A minibinder against an XRE family transcriptional regulator from Sphingomonas

A histidine stands out on this target's helical binding face, a polar ring among leucines, valines and alanines. The starting minibinder hydrogen-bonds to it from the second of two helices that lie against the site.

Target sequence: MTKVREPATIEDTLMTVLGQLKIKEAAALLGRSAAYLQATTDPDKREQLSVRDLEQLDLAHHAKFGLGFPLYEALGRRLATSRAERFADAAEIGRRGAALARENGEAVTALLEAALVTGDRKRVEEALRQTEDVHREATSTMACLRAYLDRGAGTATAPDTS

Starting binder: SERRFRFRFRGRTFDMTLRELVKAFREAHRAFRSAKSPEDLLDAIETFLMWSEALVSALLSADDDDA

Here is the predicted structure of the unmutated complex.
């Protein structure tokens, strides 16, 4: 009875981003109608953001509010969830753990350096950049781990015959 | 004297100084690096992400001198 919860959808994230930027301003930024952008937030409708639209919205959101690139991260979570459902095994977990440990070490160093000298915008921006990389890899790794654990939880273990 | 940062995670409210956040972040990283099982690794990564987000948010707030 253990099901892994789905991460927030890209459409939910898009609705949040458009609300934060204000949909009329986002429409002007992209050269699209507000009605078109509203439709892209509904997963049942055909209207879709282009890759360039997604990039421009994330860049505008980042410039205005800081922290990360929410649409890019939402797409990454969706892809990681799909991959994890199909290919999670011990070898995949090992490879993802190694990648995360490498990126994690850089982010830890950057965050600790930023914490030692508060008010240093340059160090905070570097720490943010490193943290975004770790978040991306960690999201993939967590999806893989959840899929692996869900398969294990649903399987009765046969006695070892060897 | 130190500024405190408030946030919620898993239904719990945390109210911490930057120094306490740094300590929690370092401990979460250590747990992540030493996790031995998929269950422990999953929990450690989620915890590490939470503390990294809290620490980044606190650093951005201090840098911007947010009201």
């Amino acid at each position: 009875m253990t099901k892994v919860r789905e991460p927030a959808t890209i459409e939910d994230t898009l609705m949040t981003v458009l609300g934060q930027l204000k949909i009329k301003e986002a429409a002007a930024l992209l050269g699209r109608s507000a009605a078109y952008l509203q439709a892209t937030t509904d997963p049942d409708k055909r209207e879709q953001l282009s890759v360039r639209d997604l990039e421009q919205l994330d860049l505008a959101h980042h410039a205005k509010f800081g922290l990360g690139f929410p649409l890019y991260e939402a797409l990454g979570r969706r892809l990681a969830t799909s991959r994890a459902e199909r290919f999670a095994d011990a070898a995949e977990i090992g490879r993802r753990g190694a990648a995360l440990a490498r990126e994690n070490g850089e982010a830890v160093t950057a965050l600790l350096e930023a914490a030692l000298v508060t008010g240093d915008r340059k160090r905070v921006e570097e720490a943010l950049r490193q943290t975004e990389d770790v978040h991306r890899e960690a999201t993939s790794t967590m999806a893989c781990l959840r899929a692996y654990l869900d398969r294990g939880a649903g399987t009765a273990t046969a006695p070892d015959t060897s | 004297s130190e500024r405190r940062f408030r946030f919620r995670f898993r239904g719990r409210t945390f109210d911490m100084t930057l120094r306490e956040l740094v300590k929690a972040f370092r401990e979460a990283h250590r747990a992540f690096r030493s996790a031995k099982s998929p269950e422990d690794l999953l929990d450690a990564i989620e915890t590490f992400l939470m503390w990294s987000e809290a620490l980044v948010s606190a650093l951005l707030s201090a840098d911007d001198d947010d009201a």

All structures and outcomes here are a model's predictions, plausible but untested by experiment. Each design mutates the incumbent, the best binder so far, and is compared with it. Residues numbered above 90, including that histidine, His135, are the target's; the rest are the binder's unless stated otherwise.

1. For the L42I variant, predicted affinity falls relative to the incumbent. Leu42, in the second helix, rests against the target's Met142, Leu145 and Arg146, and with isoleucine the model cannot place the binder reliably. The two side chains are equally large, so shape probably matters: isoleucine branches next to the backbone and also suits helices less well.

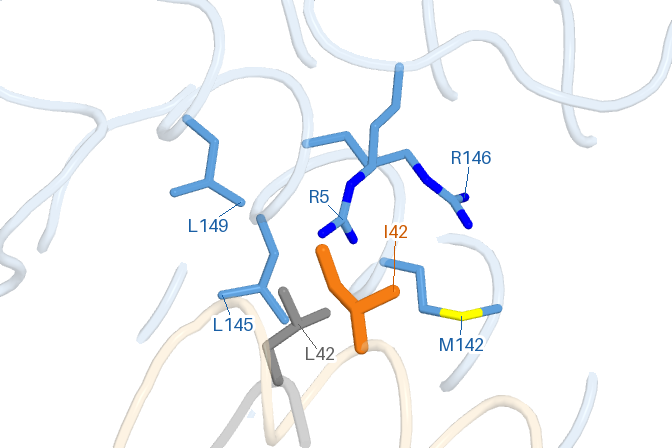
L42I near the target's Met142, Leu145 and Arg146, with the old side chain gray, the new one orange and target residues blue. The close-ups each come from a single predicted structure, whose polar contacts are dashed; the text goes by what most predictions agree on, which may be fewer bonds.

2. The R33Y and L59I variant is predicted to bind the target worse. Arg33, in the first helix, only grazes Ala101, whereas Leu59, in the second, sits against Ala114, Ala115 and Val124. The variant has no dependable binding mode. Disturbed packing at 59 is plausible, but the two mutations cannot be judged separately.

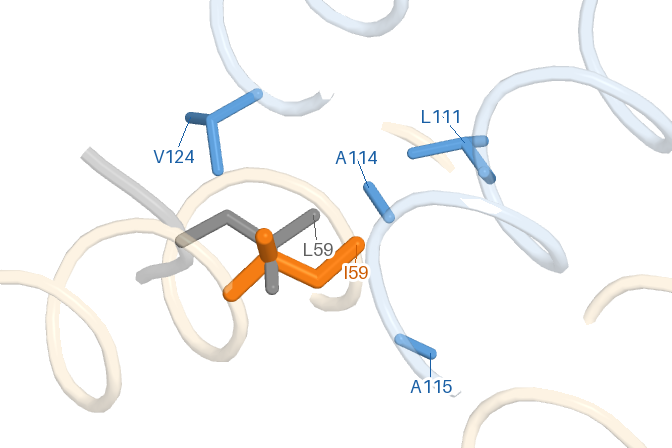
L59I with the target's Leu111, Ala114, Ala115 and Val124.

3. Predicted affinity for the E46A variant goes down. Glu46, in the second helix, lies against Met142, and the alanine variant's position on the target is uncertain. Alanine may be too short to cover the methionine, and it also removes a negative charge near Arg146.

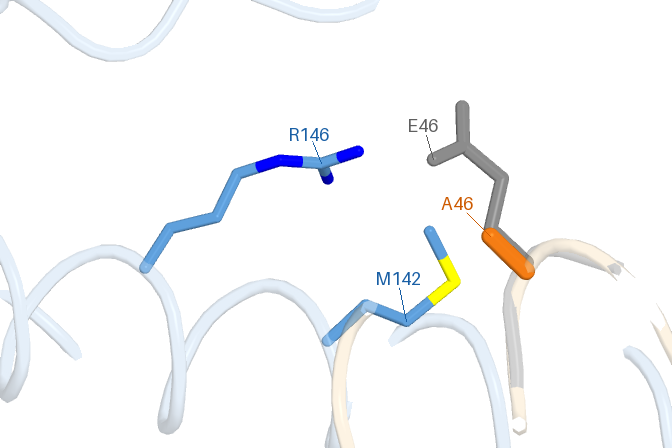
E46A, laid onto the earlier design's pose, beside the target's Met142 and Arg146.

4. In the E2P and R19E variant, modelled recognition of the target improves, and this design becomes the incumbent. Neither position 2, in the N-terminal loop, nor 19, in the first helix, keeps a steady hold on the target before or after. The contacts do not explain the gain, and neither mutation can take sole credit.

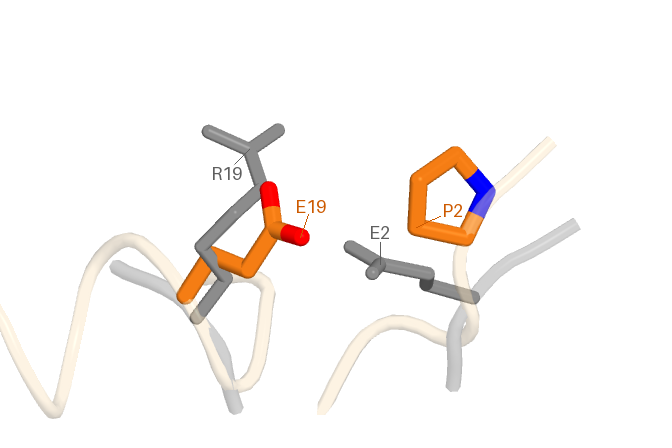
E2P and R19E, with no target residue close enough to be drawn.

5. With E46L, the binder is expected to grip the target far worse. In the incumbent, Glu46 both touches Met142 and forms a salt bridge with Arg146; the leucine variant has no trustworthy placement. Leucine offers ample nonpolar surface for a methionine, so its loss alongside alanine's suggests that the charge is what counts.

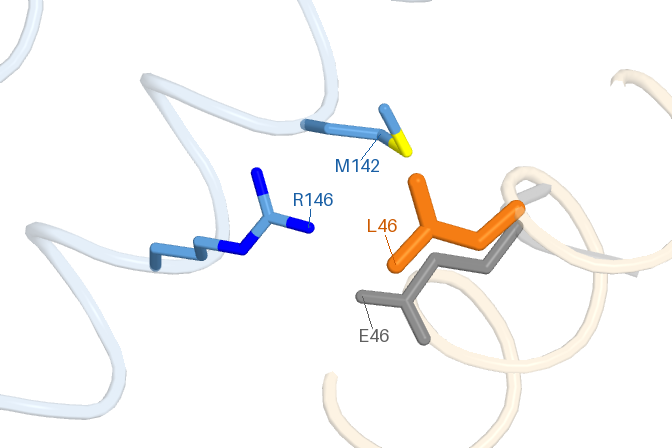
E46L, superposed on the earlier design's pose, beside the target's Met142 and Arg146.

6. Assessed with L59M, the binder underperforms the incumbent in the prediction. Leu59 fits against Ala114, Ala115 and Val124, while methionine leaves the docking unresolved. This patch of small side chains seems to prefer compact leucine to a longer, more flexible chain, which also fits the loss in design 2.

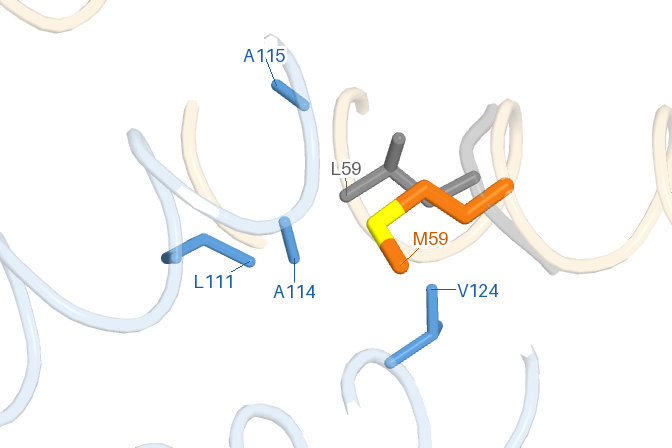
L59M, laid onto the earlier design's pose, near the target's Ala114, Ala115 and Val124.

7. For the I45D and S52P variant, computed affinity falls steeply. Ile45 nestles among Leu100, Ala138, Thr141 and Met142, and Ser52 hydrogen-bonds to His135. No reliable complex emerges. Either mutation could be responsible: aspartate puts a charge in a largely nonpolar pocket, and proline removes the hydroxyl and can kink the second helix.

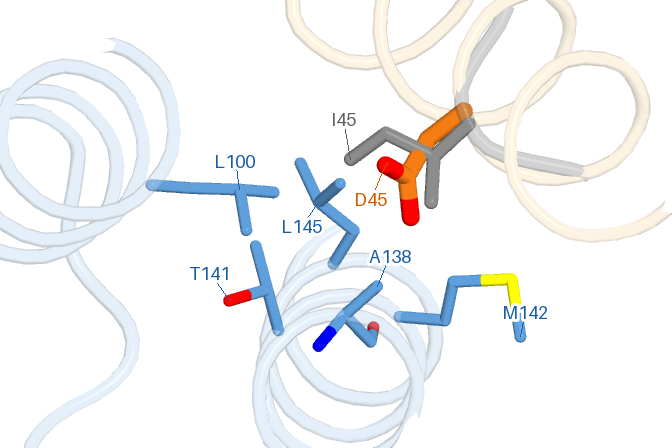
I45D, superposed on the earlier design's pose, among the target's Leu100, Ala138, Thr141 and Met142.

8. The L41K variant is predicted to bind far worse. Leu41, early in the second helix, meets Leu145, and with lysine the model settles on no clear arrangement. The likely cost is trading a leucine-to-leucine contact for a charged group that is hard to bury.

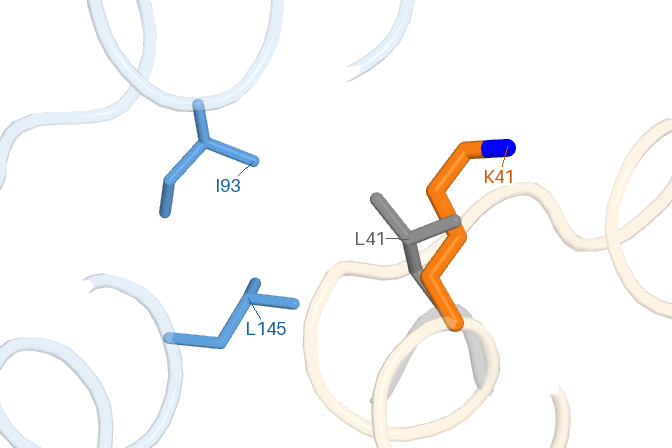
L41K, laid onto the earlier design's pose, near the target's Ile93 and Leu145.

9. Predicted affinity for the F48N variant stays about the same, and the incumbent stands. Phe48, midway along the second helix, leans on Asn104 and Val108; asparagine merely brushes Asn104. The binder's Phe25 also loses Leu112, but His29 gains packing and a hydrogen bond with Asn104, which may offset the missing ring.

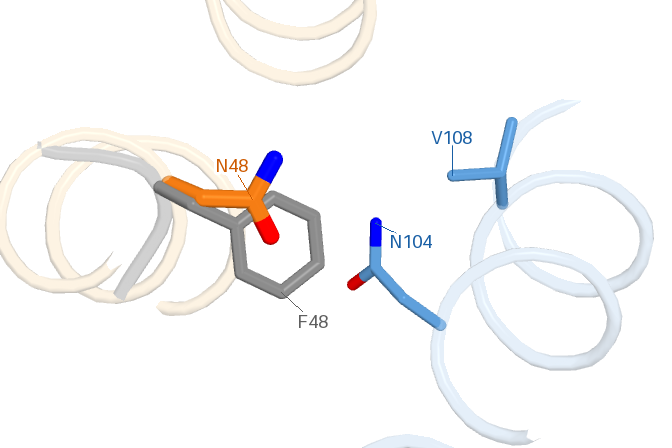
F48N with the target's Asn104 and Val108.

10. In the D63V variant, predicted recognition of the target improves, making it the new incumbent. Asp63, at the end of the second helix, forms a salt bridge with Arg121. Valine instead packs against Gly119, Arg121 and Val124, while the neighboring Asp64 takes over the bridge. The binder apparently gains nonpolar contact without giving up the charge pair.

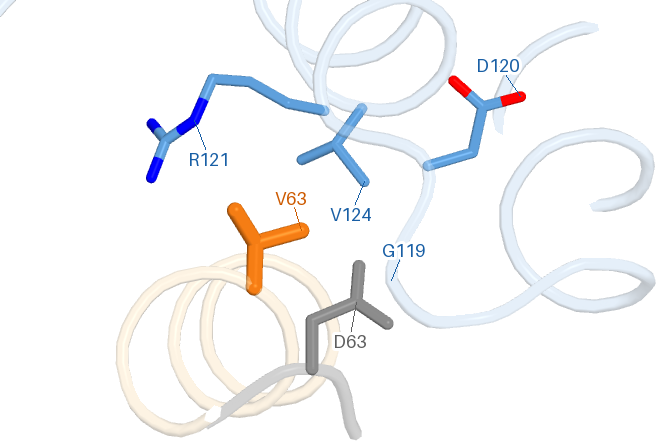
D63V beside the target's Gly119, Asp120, Arg121 and Val124.

11. With F25L, the binder grips the target better in the model, and the mutation is carried forward. Phe25, in the first helix, covers Val108, Leu111 and Leu112. Leucine keeps the first two, and the binder's Val22 picks up Leu112. Phe32 loses its contact with Asn104, and Ser52 its hydrogen bond to His135. A smaller side chain may let the helices seat more comfortably, though the contacts alone show no obvious gain.

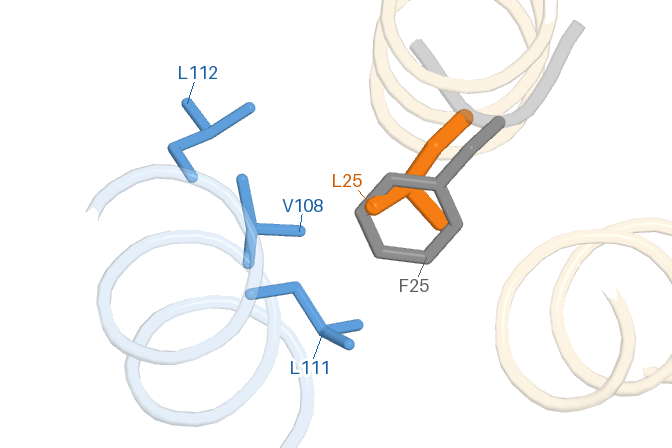
F25L against the target's Val108, Leu111 and Leu112.

12. Assessed with L42P and I45L, the binder is predicted to underperform the incumbent by a wide margin. Leu42 and Ile45 flank Met142 and between them reach Leu100, Ala138, Thr141, Leu145 and Arg146. The variant cannot be docked with confidence. Proline probably distorts the helix, and leucine may fit the isoleucine's pocket poorly, but their shares are unknown.

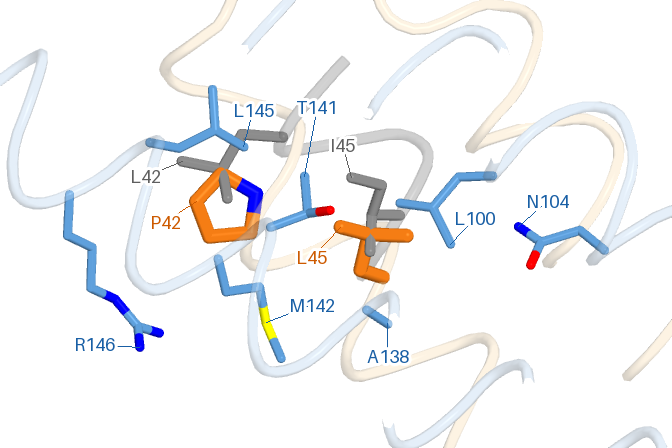
L42P and I45L near the target's Leu100, Ala138, Thr141, Met142, Leu145 and Arg146.

13. For the A62E variant, expected affinity stays roughly level, and the mutation is not kept. Ala62, late in the second helix, makes no lasting target contact, and glutamate only skims Thr118 in a target loop. The position seems peripheral enough to accept a charge without benefiting from it.

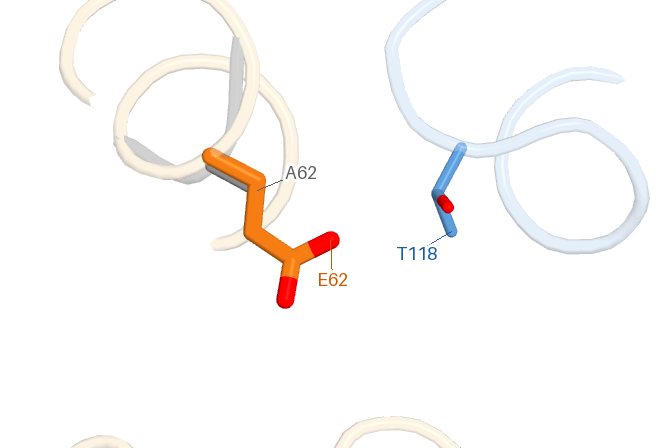
A62E next to the target's Thr118.

14. The F32I variant binds the target far worse in the prediction. Phe32, in the first helix, spans Leu100 and Ala101, whereas isoleucine reaches only Ala101. Being hydrophobic is evidently not enough here; the ring's length and flat face are probably needed to cover Leu100.

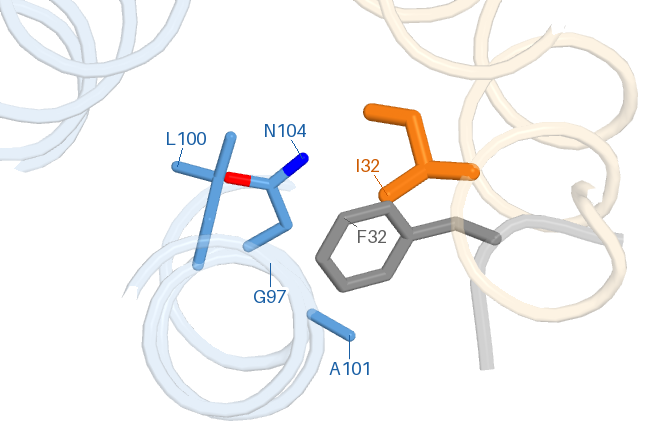
F32I with the target's Gly97, Leu100, Ala101 and Asn104.

15. Predicted affinity for the M50V variant is about unchanged, so the incumbent remains. Met50, in the second helix, touches Val4 in the target's N-terminal loop, and the shorter valine has no steady partner. That contact appears to contribute little.

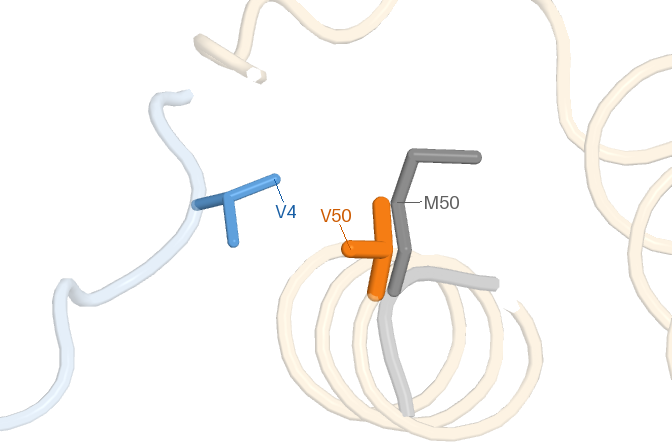
M50V near the target's Val4.

16. With E46A, now made on the current incumbent, modelled recognition of the target is far poorer. The salt bridge from Glu46 to Arg146 disappears, and alanine scarcely reaches Met142. Elsewhere Leu25 loses Val108 and Phe32 regains Asn104, suggesting a shift of the binder. Together with designs 3 and 5, this points to the charge pair as an anchor.

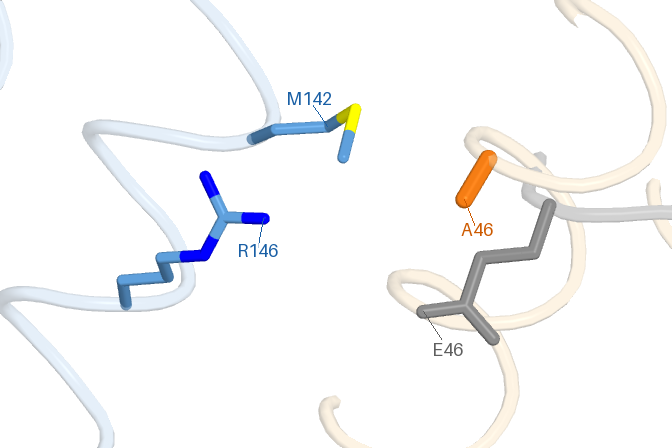
E46A beside the target's Met142 and Arg146.

17. With V56A, the binder is expected to grip the target about the same, and the mutation is not adopted. Val56, in the second helix, contacts Leu111 and Leu128; alanine only grazes these and Thr131. The binder's Leu60 comes into contact with Leu128, perhaps compensating.

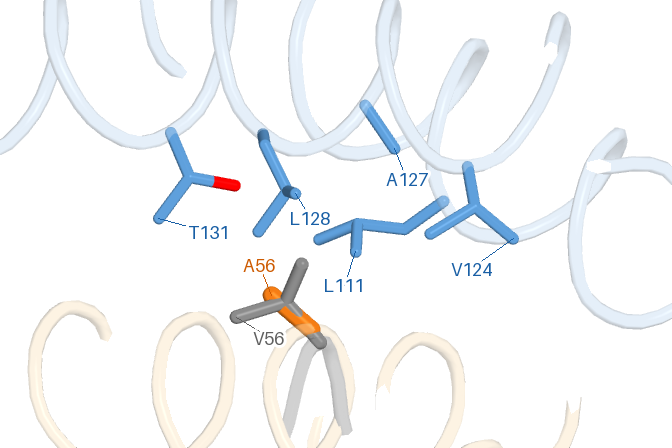
V56A among the target's Leu111, Val124, Ala127, Leu128 and Thr131.

The best design overall is design 11, carrying E2P, R19E, F25L and D63V. It is predicted to bind far better than the start, with a confidently modelled interface.

Final binder: SPRRFRFRFRGRTFDMTLEELVKALREAHRAFRSAKSPEDLLDAIETFLMWSEALVSALLSAVDDDA

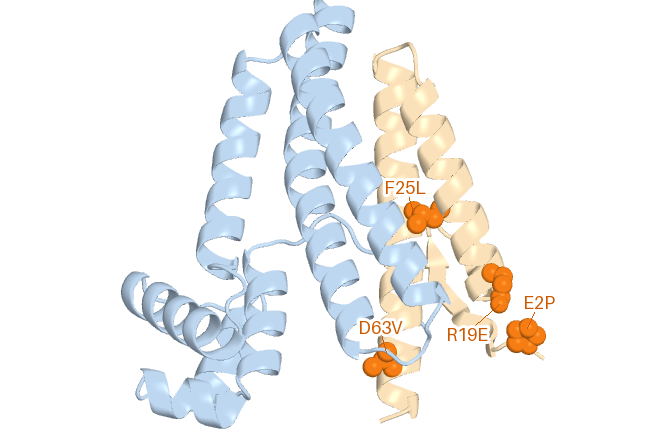
The final complex, with the target pale blue, the binder pale orange and side chains that differ from the start as orange spheres.

The predictions favor a well-fitted nonpolar face with an acidic residue toward each end of the second helix: Glu46 pairs with the target's Arg146, and Asp64 with its Arg121. Around Leu100, Met142 and Leu145, they favor the ring of Phe32 and leucines at 41 and 42. Ile45 sits centrally and is best retained, although it is never mutated alone. Farther along, the preferences are leucine at 25 against Val108 and Leu111, leucine at 59 against Ala114, Ala115 and Val124, and valine at 63.

Positions 48, 50, 56 and 62 each tolerate the one substitution tried, and the Ser52 hydrogen bond to His135 appears dispensable. The predictions argue against removing the charge at 46, adding one at 41, or assuming that hydrophobic side chains are interchangeable at 32, 42 and 59. Proline within the second helix is also best avoided, though that evidence comes only from double mutants.